# Nanobody design against the anti-sigma F factor antagonist

The target was the anti-sigma F factor antagonist from Eubacteriales.

Target sequence: MKIECKKINRTLLVKLYGEIDHHYTEDIRDKIDREFNKQGCNNIILDFEDVGFMDSSGIGMIIGRYKIAQEKGGKACAFGLKDNAKRIFDMSGLNKLIACFQTKEEAINSI

Starting nanobody, numbered sequentially along the chain: EVQLVESGGGLVQTGGSLRLSCTASGSTSFDARIGWYRQVPGTQYELVAGIIDPDFIIYEDSVKGRFTISRDNAKNTLYLQMNSLKPEDTGMYYCAGLSIGSDRISWGQGTQVTVSS

Backbone model:
Amino acid sequence: MKIECKKINRTLLVKLYGEIDHHYTEDIRDKIDREFNKQGCNNIILDFEDVGFMDSSGIGMIIGRYKIAQEKGGKACAFGLKDNAKRIFDMSGLNKLIACFQTKEEAINSI
Amino acid sequence: EVQLVESGGGLVQTGGSLRLSCTASGSTSFDARIGWYRQVPGTQYELVAGIIDPDFIIYEDSVKGRFTISRDNAKNTLYLQMNSLKPEDTGMYYCAGLSIGSDRISWGQGTQVTVSS
């Protein structure tokens, strides 16, 4: 499990790699939150293109980032969800809170 | 293996109330990602209300302000209080959830809610 963060204006683009499970979610949350605050961002885009698996712990990680963006008056969205991760995302009801796009360009244009 | 059993459905008039219960049993603890779903004819299950994270609750827009989800961990029971019921709320209501660290969804058998005019 690996993450990369990139600032685009006031948006933090977070790319996630591998499997999002209970073992890694605390470290993922801590790194994202530190970068978000230090960079002075209000928006978050989550990139799932290289995520092959997500269990229920990934839901909490995503909601936490939604809350942080909302506290700053910003938006959170996602792109690149596929297969298992898409199924878990939709079943949890996250698609009612967070817009999900197919491509990076669509996600960036939405903010 | 966890089993989910719904109860509390029935026939009620428009404007009435029902309280659904979902009790978990088995060797797996009641997980934190659990909710109520209903089946809209000709479509997939739709989330009605969910407890996604210990302090985060989601409601479907059409039920906000009328339905309240709650949970009693000591009884391993999830509740859905349904007030101001409308004919559009008619459907089969299911309890479903994910165990912590799992991508497998456990479903109950459902309880019928019918709201008459």
């Amino acid at each position: 499990m690996k993450i990369e963060c990139k600032k685009i204006n006031r948006t933090l683009l977070v790319k996630l790699y591998g499997e999002i499970d209970h073992h890694y979610t605390e470290d993922i949350r801590d790194k994202i939150d530190r970068e978000f605050n230090k960079q002075g961002c209000n928006n978050i885009i989550l990139d799932f293109e290289d995520v092959g698996f997500m269990d229920s712990s990934g839901i909490g990680m995503i909601i936490g980032r939604y809350k942080i963006a909302q506290e700053k008056g910003g938006k959170a969205c996602a792109f690149g969800l596929k297969d298992n991760a898409k199924r878990i995302f939709d079943m949890s009801g996250l698609n009612k809170l967070i817009a999900c796009f197919q491509t990076k360009e669509e996600a960036i244009n939405s903010i | 293996e966890v089993q989910l059993v719904e109860s509390g459905g029935g026939l009620v008039q428009t404007g009435g109330s029902l309280r659904l219960s979902c009790t978990a049993s088995g060797s797996t603890s009641f997980d934190a990602r659990i909710g109520w779903y209903r089946q809209v004819p000709g479509t997939q299950y739709e989330l009605v209300a969910g407890i996604i994270d210990p302090d985060f609750i989601i409601y479907e827009d059409s039920v906000k302000g009328r339905f309240t989800i709650s949970r009693d961990n000591a009884k391993n029971t999830l509740y859905l209080q349904m007030n101001s019921l409308k004919p559009e709320d008619t459907g089969m209501y299911y309890c479903a959830g994910l165990s912590i660290g799992s991508d497998r969804i456990s479903w109950g058998q459902g309880t019928q809610v019918t709201v008459s005019s």

All structures and binding effects described here were computed, and none was measured.

Step 1. S102R and D103Y were introduced together in the binder's CDR3, and the variant was predicted to bind more weakly than the starting design. Binder S102 had formed a backbone-to-backbone hydrogen bond with target S56. Binder D103 had rested against target F53 and I88, hydrogen-bonded to N84, and held R87 through both a salt bridge and a backbone hydrogen bond. The variant could not be placed reliably, so its contacts were unknown. Exchanging an acid for an aromatic ring while adding a positive charge next door plausibly suited the area around target R87 poorly, but this step could not separate the two effects.

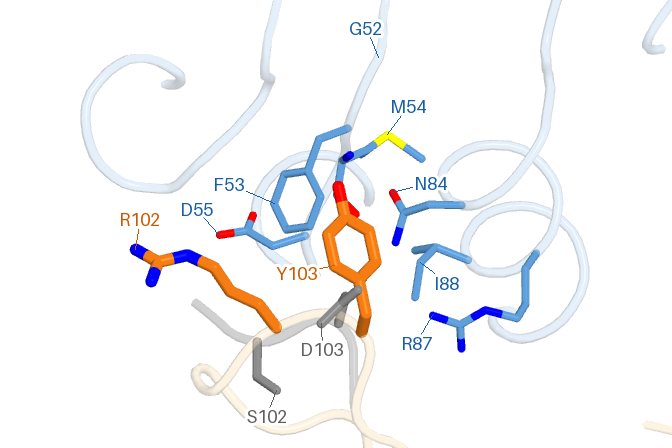
S102R and D103Y laid onto the earlier pose near target F53, D55, N84 and R87, with old side chains in gray, new ones in orange and target residues in blue. Only one of the repeated predictions is pictured each time, with dashes for its possible hydrogen bonds; the text follows the consensus of the predictions, so the two can differ.

Step 2. With I52N in CDR2, the modelled interaction got weaker. Binder I52 had lain against I63, a nonpolar residue on a target helix, and no dependable pose emerged for the asparagine variant. An amide is close to isoleucine in size but needs hydrogen-bond partners, which an isoleucine side chain cannot supply. The likely cost was the loss of a hydrophobic contact, so the starting sequence remained the working design.

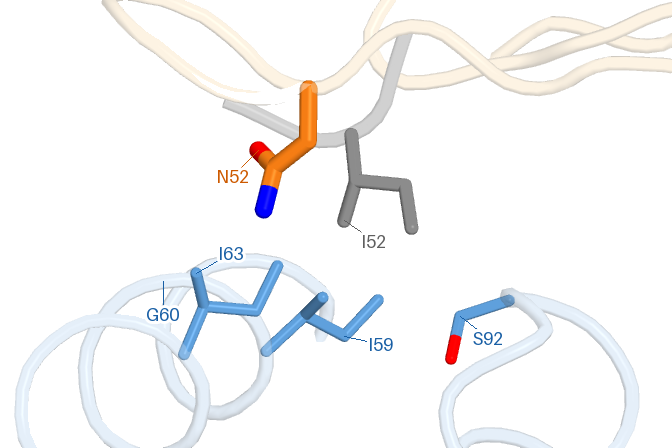
I52N superimposed on the earlier pose, with target I59, G60, I63 and S92.

Step 3. D103Y, this time alone, underperformed in silico. The model gave no trustworthy arrangement of the complex. Tyrosine cannot reproduce the aspartate's salt bridge to target R87, and its ring may have been too bulky for the space among target F53, N84 and I88. This replacement was thus enough to do harm without S102R, although the roles of charge and size remained entangled.

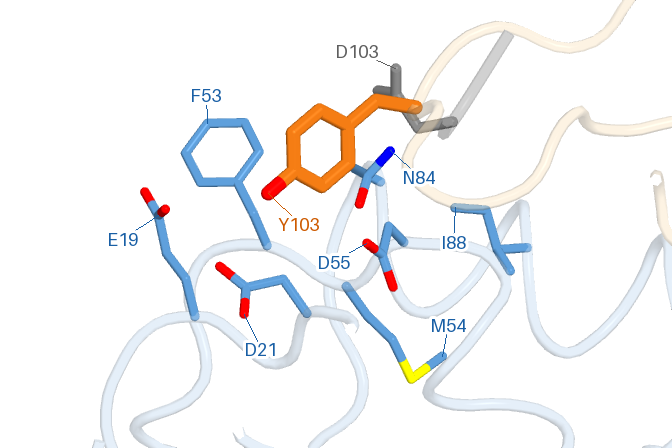
D103Y shown with target F53, M54, D55, N84 and I88.

Step 4. The CDR3 replacement S102K was predicted to weaken binding. The serine's hydrogen bond to target S56 had run between backbone atoms, so lysine could in principle have kept it, yet the variant's position on the target was left uncertain. The contacts did not explain the loss. Any attraction between the lysine and nearby target D55 was evidently too little to give a net benefit.

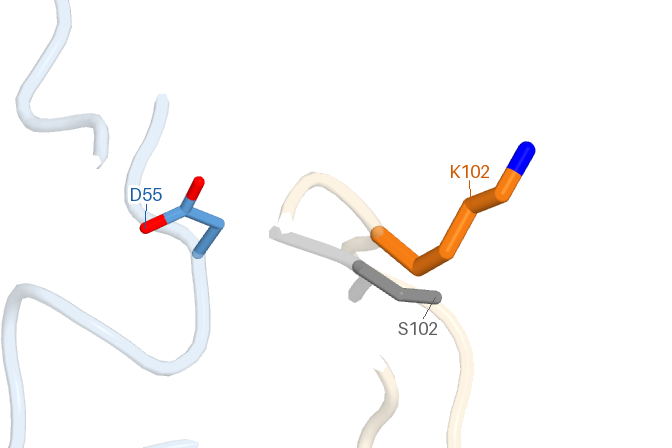
S102K beside target D55.

Step 5. I100H, also in CDR3, left the modelled interaction about as strong as before. Both isoleucine and histidine only grazed target H22 and S56. Elsewhere, binder F56 lost its contact with target Y66, with no evident overall cost. Position 100 appeared to lie at the edge of the interface, where the nature of the side chain mattered little, and the replacement was not kept.

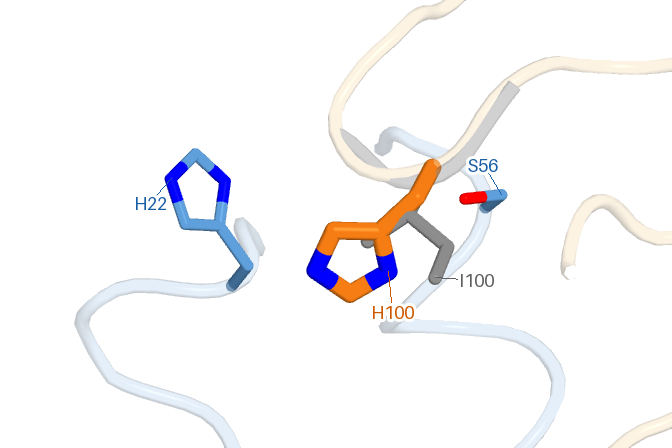
I100H with target H22 and S56.

Step 6. After I105V in CDR3, predicted binding was essentially unchanged. Valine sat against target M91 just as isoleucine had. This methionine lies on a target helix and was also contacted by the binder's framework residues Y37 and W107. Trimming a carbon preserved the nonpolar character of the contact, which probably explained the tolerance. The working design kept I105.

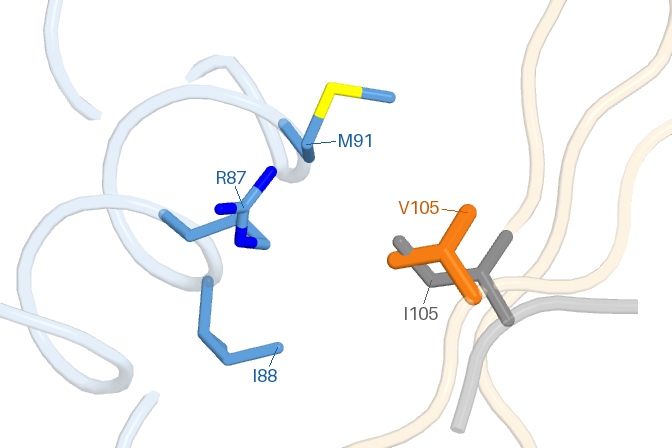
I105V near target R87, I88 and M91.

Step 7. I52K was made in CDR2, and the modelled interface deteriorated sharply. No credible pose was found to succeed the one in which binder I52 met target I63. Lysine would have brought a charge to a hydrophobic helix face, where shedding its water would be costly. Together with the milder loss from asparagine in step 2, this suggested that position 52 needed a nonpolar side chain.

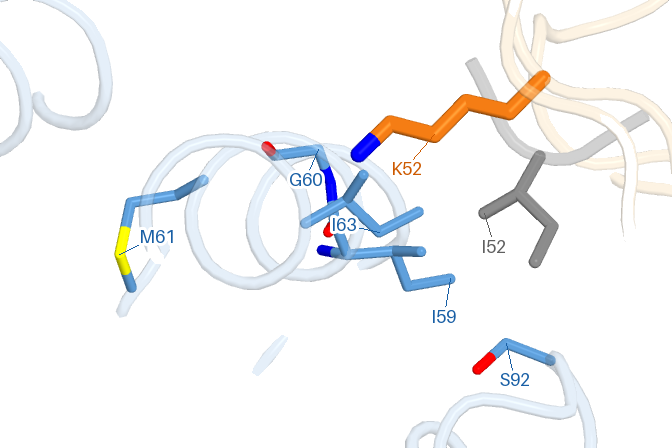
I52K laid onto the earlier pose, among target I59, G60, I63 and S92.

Step 8. The variant carrying I105F was predicted to bind more tightly. Phenylalanine contacted the same target residue as isoleucine, M91, so the gain did not come from an obvious new partner. Methionine's flexible, polarizable side chain tends to fit well against aromatic rings, and the broader surface may have covered it more fully alongside binder Y37 and W107. That reading was compatible with step 6, where valine had kept the contact without improving on it. I105F entered the working design.

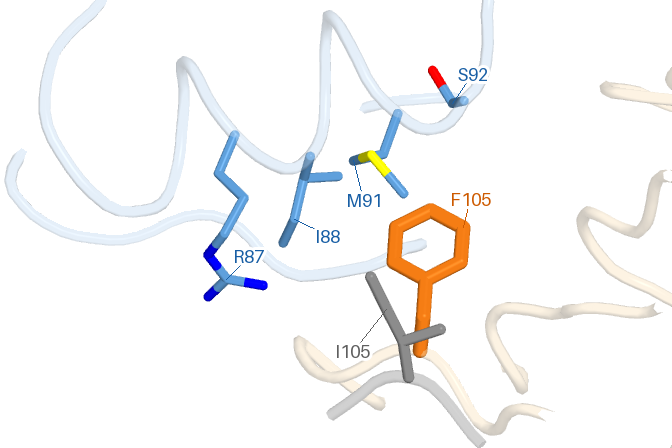
I105F with target R87, I88, M91 and S92.

Step 9. Y59A in CDR2 was combined with G101S in CDR3, and the pair underperformed in silico by a wide margin. Binder Y59 had only brushed target K96, while the backbone of binder G101 had hydrogen-bonded to target S56. The variant had no well-defined pose. Glycine can adopt backbone angles that are unfavorable for serine, so the loop may have changed shape, but removing the tyrosine could also have unsettled the nanobody's own structure. Neither replacement was tested alone, and both were dropped.

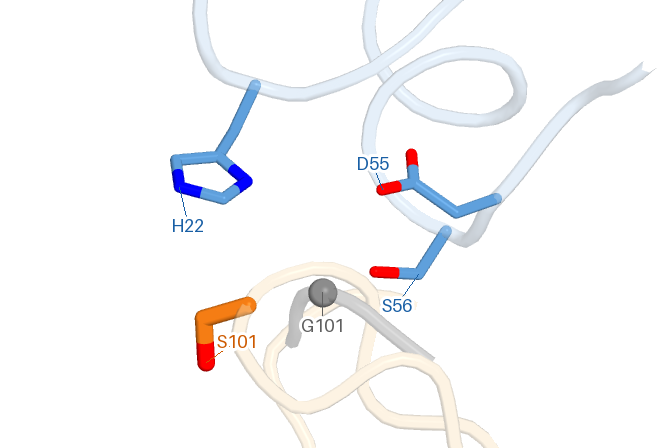
G101S superimposed on the earlier pose, near target H22, D55 and S56.

Step 10. S102L made the modelled interaction weaker. The backbone hydrogen bond between binder position 102 and target S56 disappeared, and leucine made only glancing contact with target D55 and S56. The backbone bonds from binder G101 to target S56 and from binder D103 to target R87 were lost as well. New salt bridges joined binder D55 to target K67 and binder E60 to target K96, and binder I100 settled against target H22, but these did not compensate. The pattern suggested that CDR3 had shifted, and that its backbone bonds were worth more than the contacts gained elsewhere.

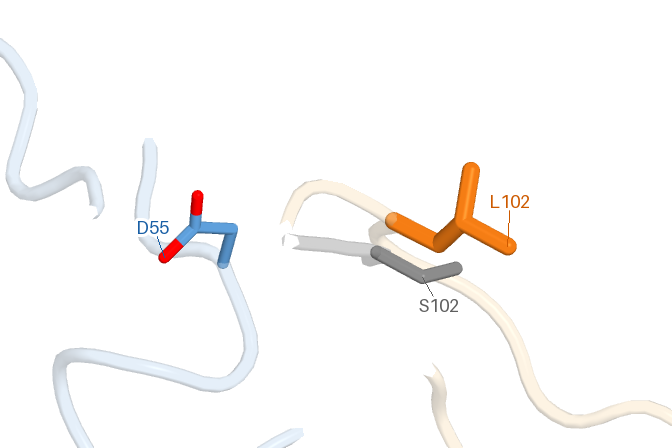
S102L next to target D55.

Step 11. With I100T, the variant performed on a par with the working design in silico. Threonine, like the isoleucine before it, hardly reached target S56. Position 100 had now accepted both an imidazole and a small hydroxyl-bearing side chain with no clear effect, supporting the view that it was peripheral. Isoleucine stayed.

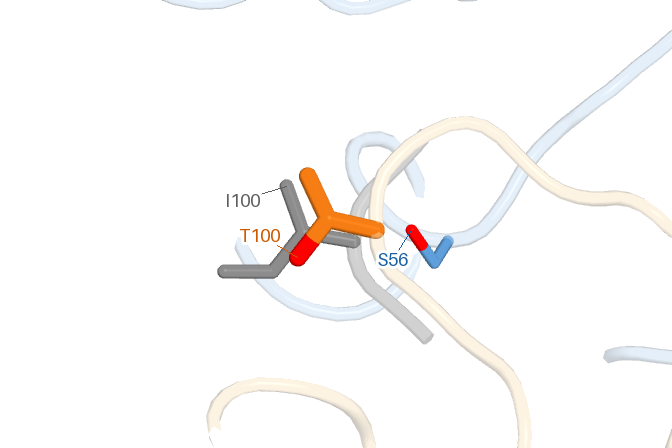
I100T beside target S56.

Step 12. The CDR3 replacements D103N and F105S were applied together, and predicted binding became much weaker. In the working design, binder D103 had lain against target F53 and hydrogen-bonded to N84 and, through backbone, to R87, while binder F105 had covered target M91. The double variant could not be docked with any certainty. Asparagine kept the aspartate's shape but removed its charge, and serine removed the aromatic surface from M91. Either could have been damaging, and their shares could not be assigned.

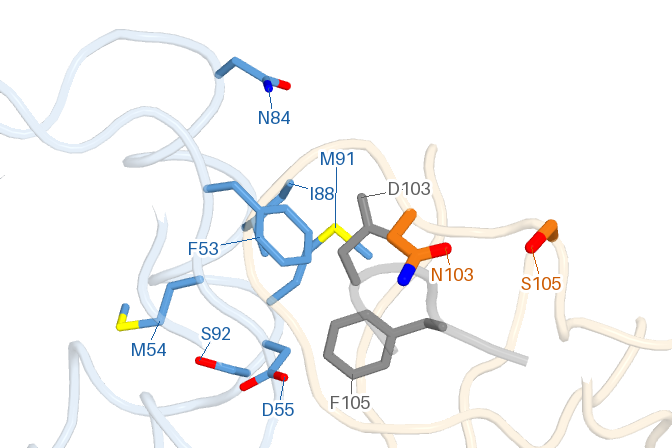
D103N and F105S with target F53, N84, I88 and M91.

Step 13. When R33N was introduced in CDR1, the modelled interface improved. In the working design, binder R33 had hydrogen-bonded to the backbone of target S56 and leaned on S56 and I59. Asparagine retained only the contact with S56, so the contacts alone did not account for the gain. One possibility was that a long, charged side chain had been awkward to accommodate beside nonpolar I59, and that a short, neutral one let the surfaces meet more easily. R33N joined I105F in the working design.

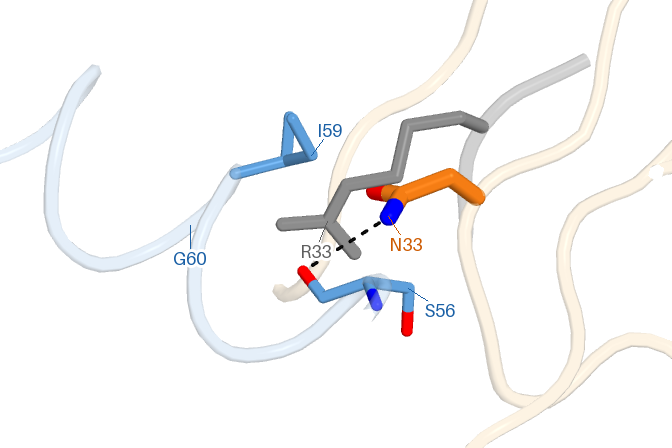
R33N near target S56, I59 and G60.

Step 14. S102H brought no appreciable change in predicted binding. In the model of the updated working design, binder S102 only skimmed target D55 and S56, whereas histidine formed the backbone-to-backbone hydrogen bond with S56. Since histidine was tolerated, size alone was an unlikely explanation for the losses with lysine and leucine, though those had been tested in different backgrounds. How each residue influenced the loop's conformation may have mattered more. Serine was retained.

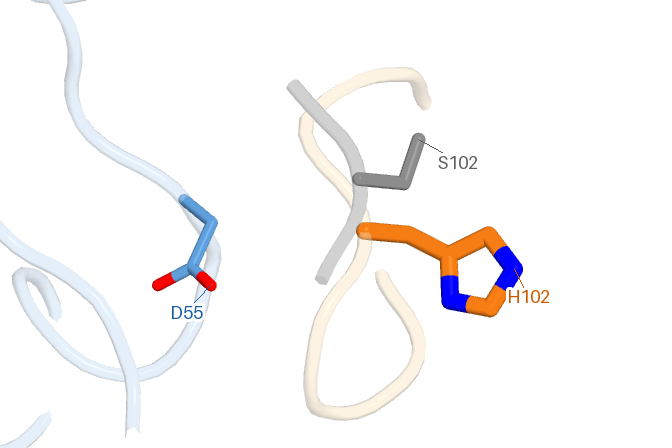
S102H beside target D55.

Step 15. For I52L in CDR2, the modelled interaction held roughly steady. Binder I52 was at this point resting on target I59, while leucine reached target I63, S92 and L94. The differently branched side chain found other partners in the same largely hydrophobic area without a net advantage. Set against asparagine and lysine, this implied that nonpolar character counted for more than exact shape here. The working design kept isoleucine.

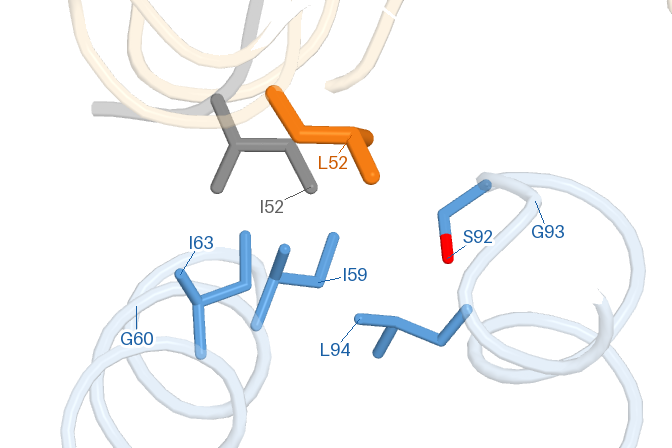
I52L among target I59, I63, S92 and L94.

Step 16. L98N and F105N were paired in CDR3, and the variant was predicted to bind far more weakly. Binder L98 had been in contact with target S56 and I88, and asparagine kept only S56. Binder F105 had spanned target I88 and M91, while its replacement made just a faint contact with M91. Both positions therefore let go of I88. The likely cause was the withdrawal of hydrophobic cover from this helix, although the loss could not be divided between the two replacements.

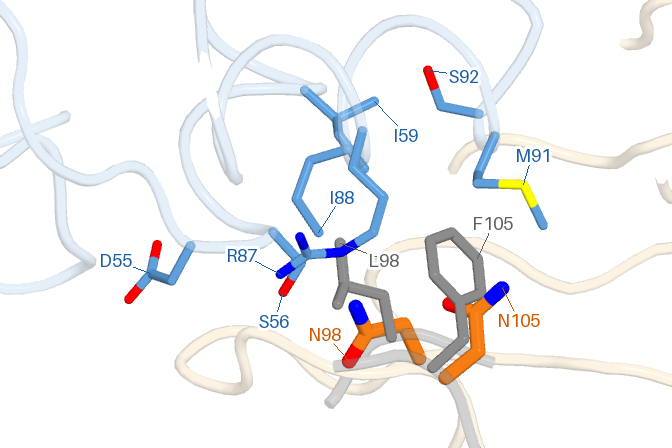
L98N and F105N with target S56, R87, I88 and M91.

Step 17. A32M in CDR1 and D53Q in CDR2 were made together, and the variant outperformed the working design in silico. Binder A32 had been in marginal contact with target S56, and binder D53 with target G60. Neither new side chain touched the target consistently, so direct contacts did not explain the result. An indirect effect on loop shape, or the removal of a charge near the interface, was conceivable. Both replacements were kept, and neither could be credited individually.

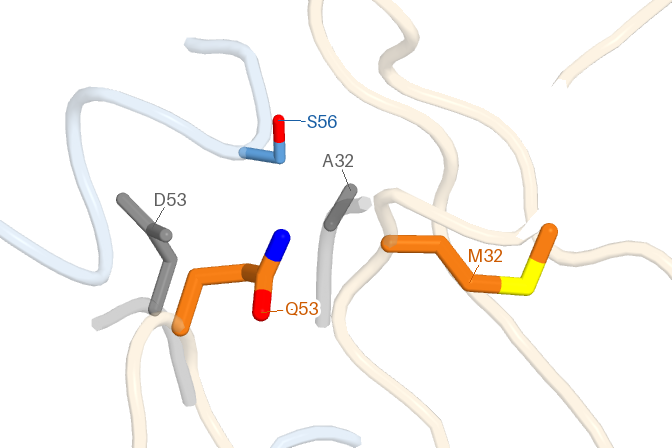
A32M and D53Q, with target S56.

The best design overall carried A32M, R33N, D53Q and I105F. It was predicted to bind much more tightly than the starting nanobody, with moderate confidence in the modelled interface.

Final sequence: EVQLVESGGGLVQTGGSLRLSCTASGSTSFDMNIGWYRQVPGTQYELVAGIIQPDFIIYEDSVKGRFTISRDNAKNTLYLQMNSLKPEDTGMYYCAGLSIGSDRFSWGQGTQVTVSS

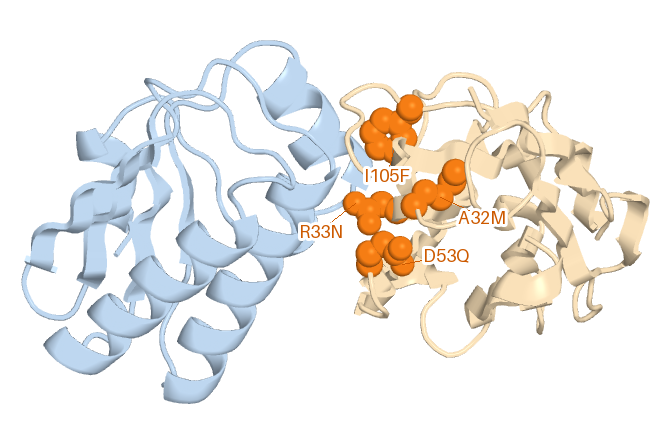
The whole final complex, with the target in pale blue, the binder in pale orange and the side chains that differ from the start as orange spheres.

The predictions favored a binder that covered two hydrophobic areas of the target. At target I88 and M91, this meant binder L98, an aromatic ring at position 105, and framework Y37 and W107, with Y37 also hydrogen-bonding to the M91 backbone. At the area around target I59, I63 and L97, it meant isoleucine or leucine at binder position 52, together with F56 and I58. These last two reached target K67 and G93 respectively and were never varied.

The favored polar contacts came from CDR3. In the final model, the backbones of binder S99 and S102 hydrogen-bonded to target S56, and binder D103 bonded to target N84 while resting on F53. Its initial salt bridge to R87 did not persist, but no variant that replaced the aspartate fared well. Short, neutral asparagine was preferred to arginine at binder position 33, position 100 was permissive, and M32 with Q53 helped as a pair for unclear reasons.

The computed results argued against polar or charged side chains at binder position 52, tyrosine at 103, and lysine or leucine at 102. On the weaker evidence of paired replacements, they also discouraged small polar residues at 98 and 105 and changes to Y59 or G101.